# Nanobody design review: a DUF2508 family protein

The target was a DUF2508 family protein from Acinetobacter.

Target sequence: MHAEQLSQEKYDALLNQYMQIIQNTKVVLDSEDTSSTFAEQNKAFCERINAYQDIKKISEENKQLENASHMLLAANYYLERQSKSLELGGFSDSPFCKRK

Starting nanobody, numbered sequentially along the chain: DVQLVESGGGLVQPGGSLRLSCAASHFTFSHYMMGWFRQAPGKEREFIGAIEGGDGETFYAISEKGRFTISRDNSKNTLYLQMNSLRPEDTAVYYCAKLRYPFGFGPEDVQYWGQGTLVTVSS

In silico complex, binder last:
């Protein structure tokens, strides 16, 4: 089975798009006392998780490209950290992010 | 500064019940997931359960099987833990916790801890 390979230019464009999504979530998720409701925080969190999953996918499929291996490691680290924290509560999947 | 003050701990006989409270102040309580943890002597802090901000959906540690109930009253900025059918192994310091965001249920997801309230279950 062959994954579709991206050009370096297309990979960089997708990566930048996903990284912008992550950056946009910081004001909602990383402040100490946000004005955002829990629902708004949950939506932002799920957007961040989806962006890391997308980074993982394109990087894993294109390991030969510049930065792909580094971004794969970063995405895996983030996603595995979240997964381990959920396991402490007994969840294998996030109860907050029900993708439809 | 965020303030979390637990109360309601004490000595209780096996099979008894106890209700813990956590008074929260200096943050927008209704915006945040809140949690309960406990630490028995010589053990690491253990997740008990959490309750979402807003409408208050609850989540419990898998090891916790229906003896404990978490609730919140956003109008009073108060988090509750109802503990029933208490056993000696429930003896621990119980901590109220403000979670940073809905990442997960580990101690590293806790933004602020209360000082704790001691529950002792003994004949």
């Amino acid at each position: 089975m062959h994954a579709e390979q991206l050009s370096q230019e297309k990979y960089d464009a997708l990566l930048n798009q996903y990284m912008q999504i992550i950056q946009n979530t910081k004001v909602v998720l990383d402040s100490e006392d946000t004005s955002s409701t829990f629902a708004e925080q949950n939506k932002a969190f799920c957007e961040r998780i989806n962006a890391y999953q997308d980074i993982k996918k394109i990087s894993e499929e294109n390991k030969q490209l510049e930065n792909a291996s580094h971004m794969l490691l970063a995405a895996n680290y983030y996603l595995e950290r979240q997964s381990k924290s959920l396991e402490l509560g007994g969840f294998s999947d996030s109860p907050f992010c029900k993708r439809k | 500064d965020v303030q979390l003050v637990e109360s309601g701990g004490g000595l209780v006989q096996p099979g008894g019940s106890l209700r813990l409270s956590c008074a929260a102040s200096h943050f927008t309580f209704s915006h945040y997931m809140m949690g309960w943890f406990r630490q028995a002597p010589g053990k690491e802090r253990e997740f008990i359960g959490a309750i979402e901000g807003g409408d208050g959906e609850t989540f419990y540690a898998i090891s916790e099987k229906g003896r404990f109930t978490i609730s919140r009253d956003n109008s009073k900025n108060t988090l509750y833990l109802q503990m029933n059918s208490l056993r000696p192994e429930d003896t621990a310091v119980y901590y109220c916790a403000k979670l940073r965001y809905p990442f997960g249920f580990g101690p590293e997801d806790v933004q602020y801890w209360g000082q704790g309230t001691l529950v002792t279950v003994s004949s």

All structures and binding outcomes here were computed predictions, not measurements.

## Round 1

Three binder replacements, M to F at position 33, P to V at 102 and F to T at 105, were together predicted to bind worse than the start, which remained the running best. All three original residues had packed against target F96. The variant could not be placed reliably, and no single replacement could be blamed.

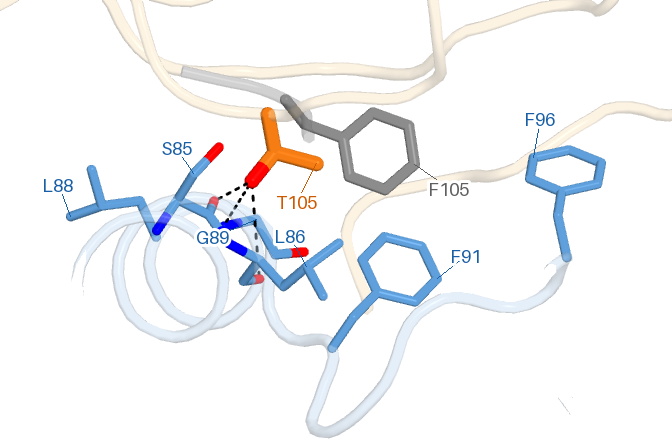
F to T at position 105 near target S85, L86, F91 and F96, with the old side chain gray, the new one orange and target residues blue. Here and below, any dashes link polar atoms that lie close in one sampled model; the text goes by what most predictions agree on, which may be fewer bonds.

## Round 2

The G to L mutant at position 106 looked like an improvement in the prediction and became the running best. In this part of CDR3, glycine's backbone hydrogen bond to target S85 gave way to leucine packing on K84 and S85. The added surface may have helped, as may a new hydrogen bond from binder Y101 to target D30.

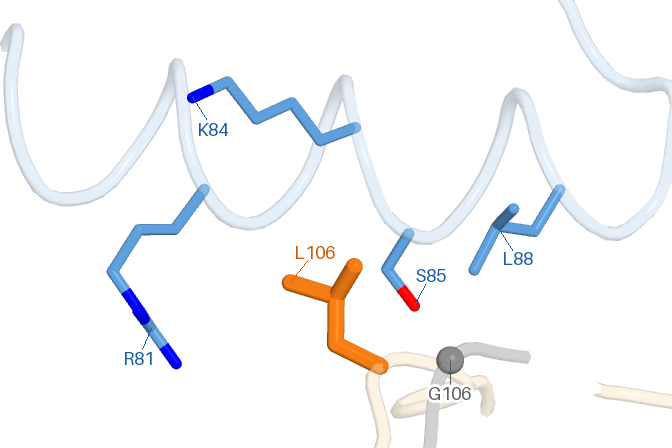
G to L at position 106, beside target K84 and S85.

## Round 3

Combining F to M at position 59, P to D at 102 and F to W at 105 was expected to put the binder ahead of the running best, and all three were carried forward.

Proline had rested on target F38, Q41 and F45. Aspartate kept F45 and added a salt bridge to target R48 and a hydrogen bond to Y78, despite the like charge of nearby D30. Tryptophan traded target L88 for L86, F91 and F96, while methionine kept F91 and added F96. This round alone could not apportion the credit.

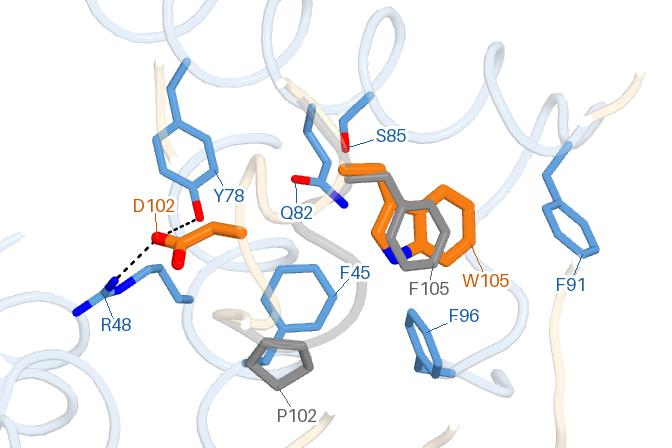
F to W at position 105 and P to D at 102, with target F45, R48, Y78, F91 and F96.

## Round 4

According to the prediction, the F to G variant at position 103 bound far worse than the running best. Phenylalanine had lain against target Y78, R81 and Q82, with a backbone hydrogen bond to Q82. Glycine only grazed S85, probably leaving that surface uncovered and the loop more flexible.

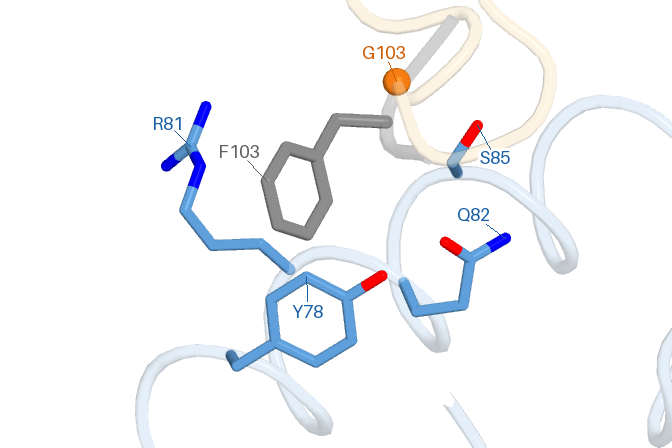
F to G at position 103, with target Y78, R81, Q82 and S85.

## Round 5

G to M at position 53 gave a binder modelled as far looser than the running best. Methionine packed on target F38, which the CDR2 glycine had hardly reached, but binder H31 lost its hold on target S36 and T37. The added bulk may have displaced CDR1.

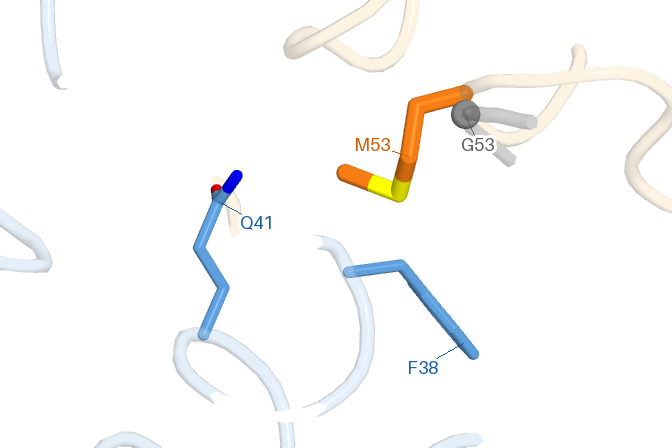
G to M at position 53, near target F38 and Q41.

## Round 6

Against the running best, M to I at position 33 was predicted to be far worse. Both side chains touched target F96, but binder W105 lost its packing on target G89 and F91. Isoleucine branches close to the backbone and may have disturbed the neighbouring fit.

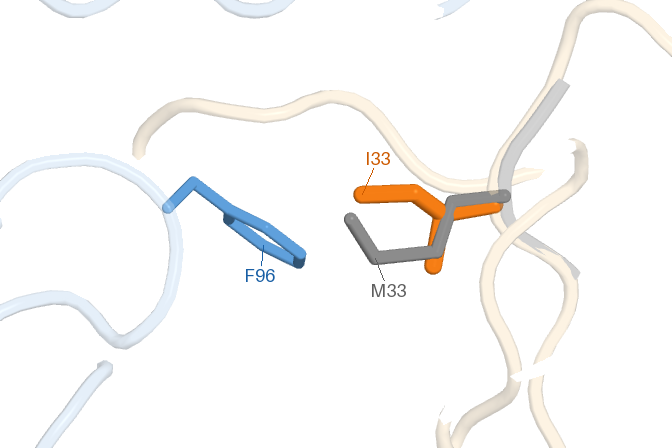
M to I at position 33, beside target F96.

## Round 7

The L to F mutant at position 106 looked like a large step backward in the model. The ring kept target K84 and S85 and added R81 and L88, while binder F103 stopped packing on target Q82. It may have won its extra contacts by crowding a more valuable neighbour.

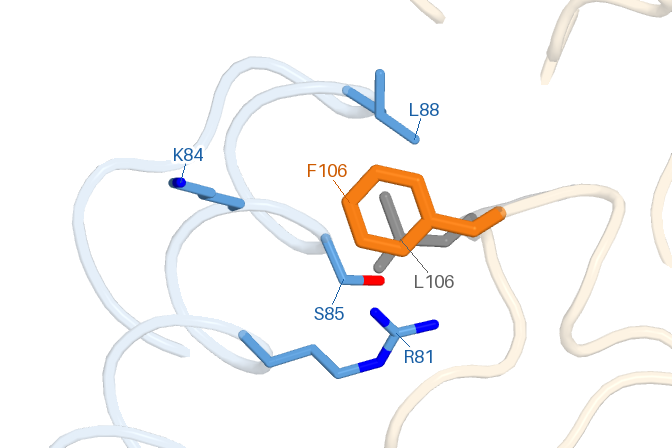
L to F at position 106, with target R81, K84, S85 and L88.

## Round 8

F to E at position 103 was expected to come out far behind the running best. No dependable bound structure emerged. A charged carboxylate was probably a poor substitute for the ring that had covered target Y78, R81 and Q82, even with that arginine nearby.

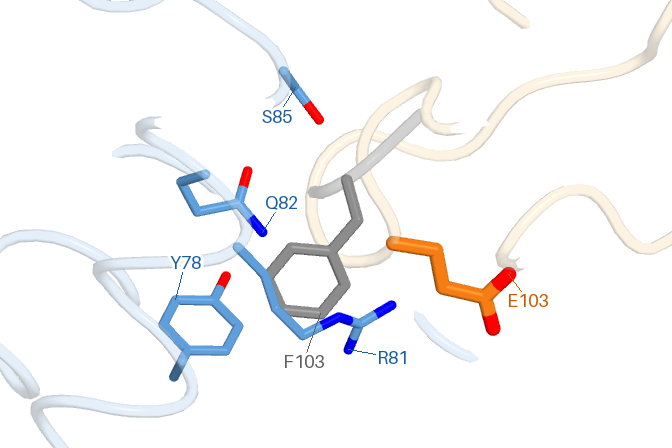
F to E at position 103, with target Y78, R81 and Q82.

## Round 9

With D to I at position 102, F to G at 103 and L to G at 106, predicted binding was far worse than for the running best. The replacements removed the charge paired with target R48 and the side chains covering R81 and K84, and the binder's placement became uncertain. Glycine at 103 had already been costly alone.

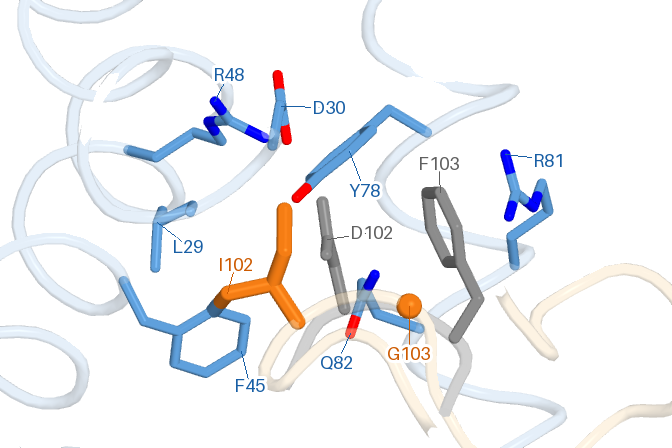
D to I at position 102 and F to G at 103, near target F45, R48, Y78, R81 and Q82.

## Round 10

M to F at position 59 gave a binder predicted to be tighter, and it became the running best. The restored CDR2 phenylalanine kept target F91 and F96 and added P95, consistent with the way aromatic rings stack on proline. This suggested that the gain in round 3 had come from one or both CDR3 replacements.

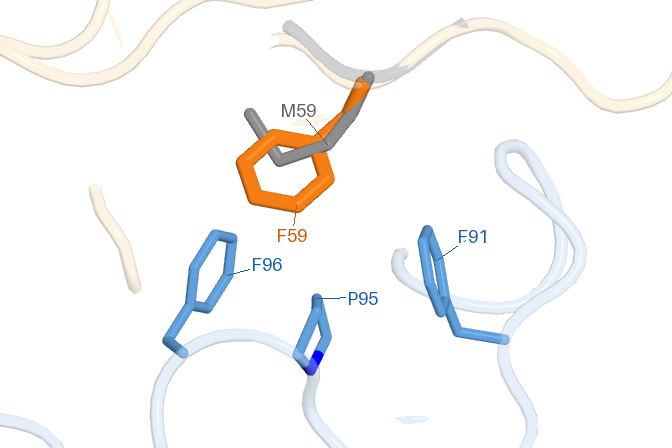
M to F at position 59, with target F91, P95 and F96.

## Round 11

Compared with the running best, F to H at position 27, Y to L at 101 and G to T at 104 were together computed to be worse. Histidine lost the packing on target D33, and binder T28 lost its hydrogen bonds there. Leucine kept tyrosine's packing partners but not its backbone hydrogen bond to target Q82. Threonine gained contacts with target S85 and F96. The individual effects could not be separated.

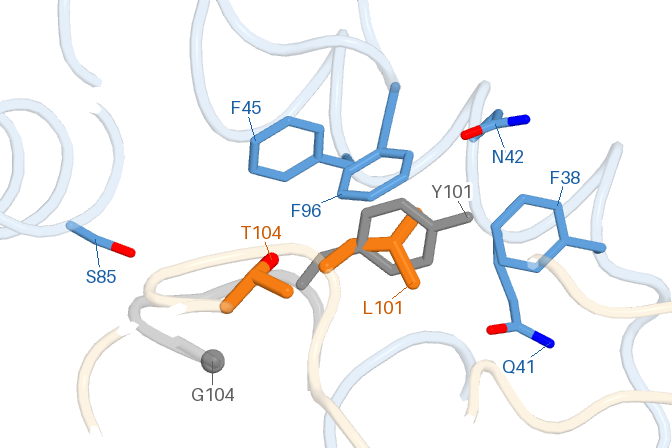
Y to L at position 101 and G to T at 104, with target Q41, N42, F45, S85 and F96.

## Round 12

The mutant with H to K at position 31, F to N at 103 and L to G at 106 looked like a major setback in the prediction. It had no reliable docked position. Histidine had hydrogen-bonded to the backbone of target T34 and S36, but its importance stayed unclear because two CDR3 packing residues went with it.

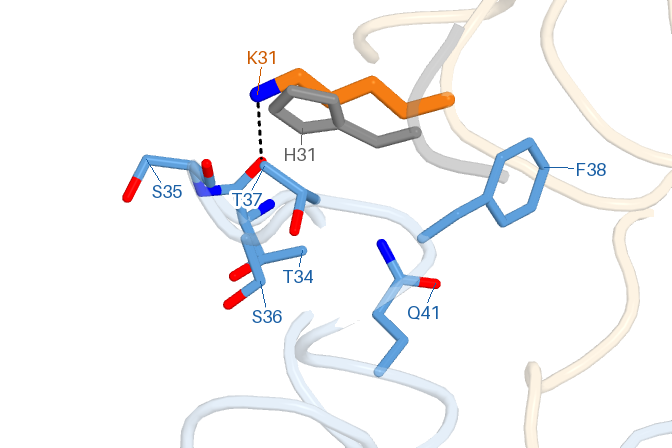
H to K at position 31, near target T34, S35, S36, T37 and Q41.

## Round 13

F to L at position 103 was expected to fall far behind the running best. Leucine still touched target Y78, R81 and Q82, but the backbone hydrogen bonds from binder positions 101 and 103 to Q82 disappeared. Hydrophobicity alone seemed insufficient, and the flat ring may have held the loop in register.

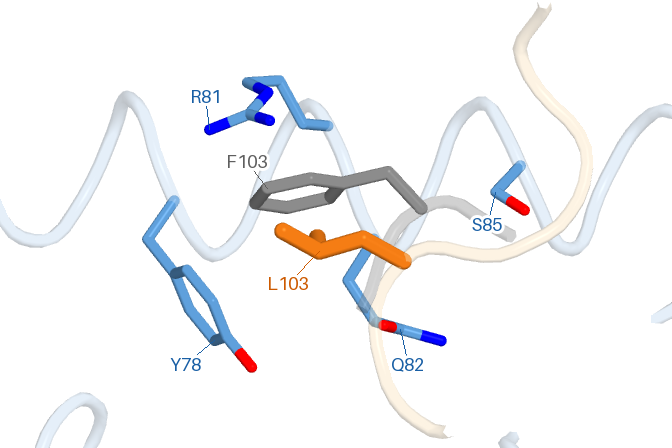
F to L at position 103, with target Y78, R81 and Q82.

## Round 14

According to the prediction, the W to S variant at position 105 bound far worse than the running best. Tryptophan had spanned target S85, L86, G89, F91 and F96. Small, polar serine presumably could not fill this largely nonpolar site, and the model found no convincing arrangement.

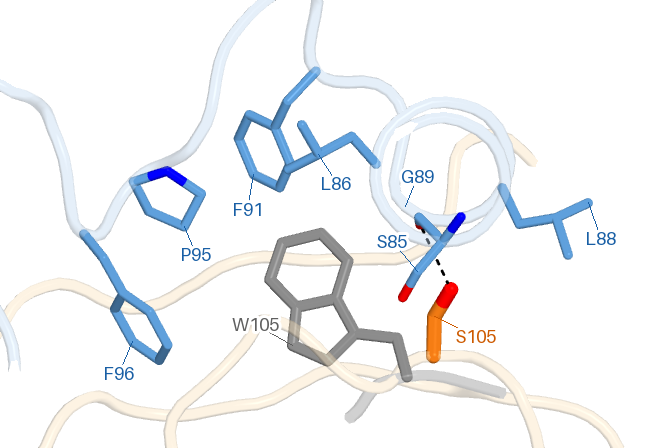
W to S at position 105, with target S85, L86, G89, F91 and F96.

## Round 15

F to A at position 59 left the binder looser than the running best in the model. Alanine retained target F91 and F96 but missed P95, as methionine had, again pointing to the value of the ring's reach.

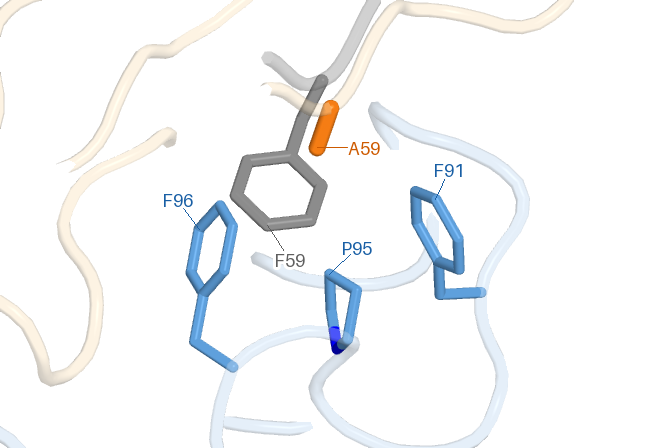
F to A at position 59, with target F91, P95 and F96.

## Round 16

Against the running best, L to W at position 106 was predicted to be far worse. Tryptophan kept target K84, added L88 and exchanged packing on S85 for a backbone hydrogen bond. Binder Y101 lost its bond to target Q82, suggesting that a large ring here again unsettled the loop.

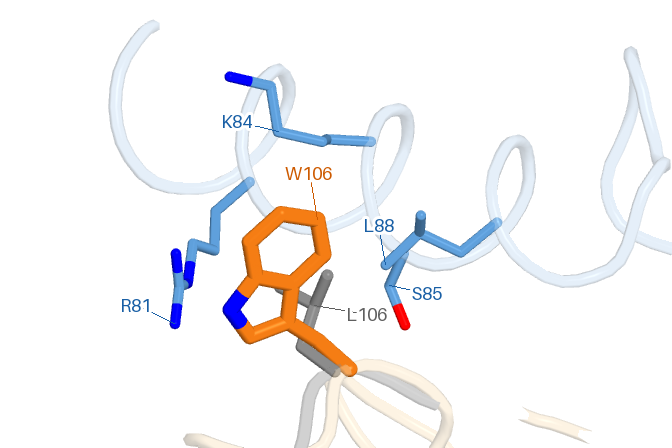
L to W at position 106, with target K84, S85 and L88.

## Round 17

D to Y at position 102 was expected to trail the running best by a wide margin. Tyrosine packed on target N42, F45 and F96, giving up the salt bridge to R48 and the hydrogen bond to Y78. Aromatic contact apparently could not replace that polar pairing.

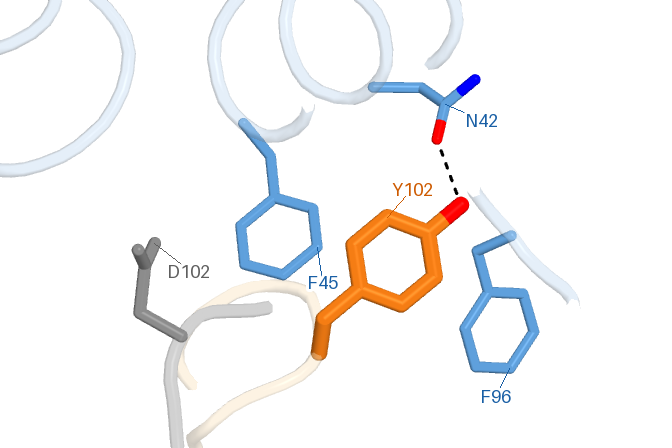
D to Y at position 102, with the old binder laid onto the new pose, near target N42, F45 and F96.

## Round 18

The W to Y mutant at position 105 looked like a large step backward in the prediction. Tyrosine kept the backbone hydrogen bond to target S85 and picked up L88, but lost F91 and F96. Its single ring probably covered the site less well than the indole.

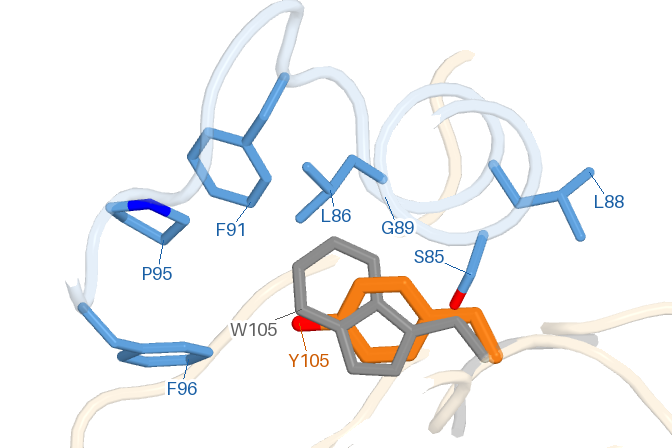
W to Y at position 105, with target S85, L88, F91 and F96.

## The overall best design

The round 10 design finished best and was predicted to bind far better than the start. It carried P to D at position 102, F to W at 105 and G to L at 106, with position 59 back to F.

Final sequence: DVQLVESGGGLVQPGGSLRLSCAASHFTFSHYMMGWFRQAPGKEREFIGAIEGGDGETFYAISEKGRFTISRDNSKNTLYLQMNSLRPEDTAVYYCAKLRYDFGWLPEDVQYWGQGTLVTVSS

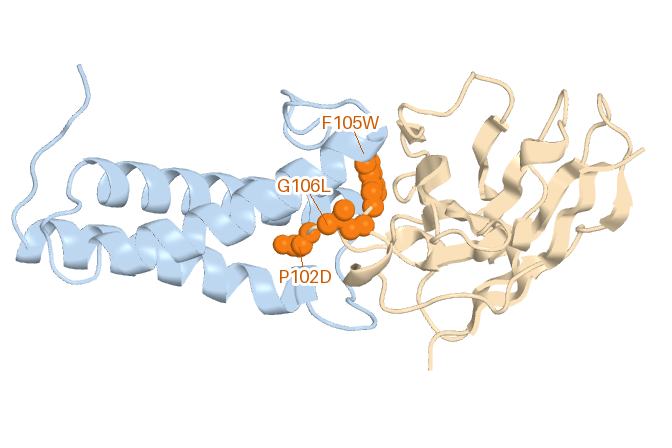
The final complex, with the target pale blue, the binder pale orange and side chains that differ from the start as orange spheres.

## What this target wants from a binder

The predictions favored an interface carried by CDR3, with aspartate at binder position 102 pairing with target R48 and Y78, and phenylalanine at 103 lying against Y78, R81 and Q82. They preferred tryptophan at 105 to reach target F91 and F96, and a medium aliphatic side chain, leucine, at 106 over K84 and S85. Outside that loop, they favored phenylalanine at 59 against target P95, unbranched methionine at 33 and glycine at 53.

The replacements to avoid were smaller or charged residues at 103, smaller ones at 59 and 105, aromatic rings at 102 and 106, isoleucine at 33 and methionine at 53. Added bulk was predicted to weaken binding where it cost existing contacts, particularly those with target Q82 or the loop around S36.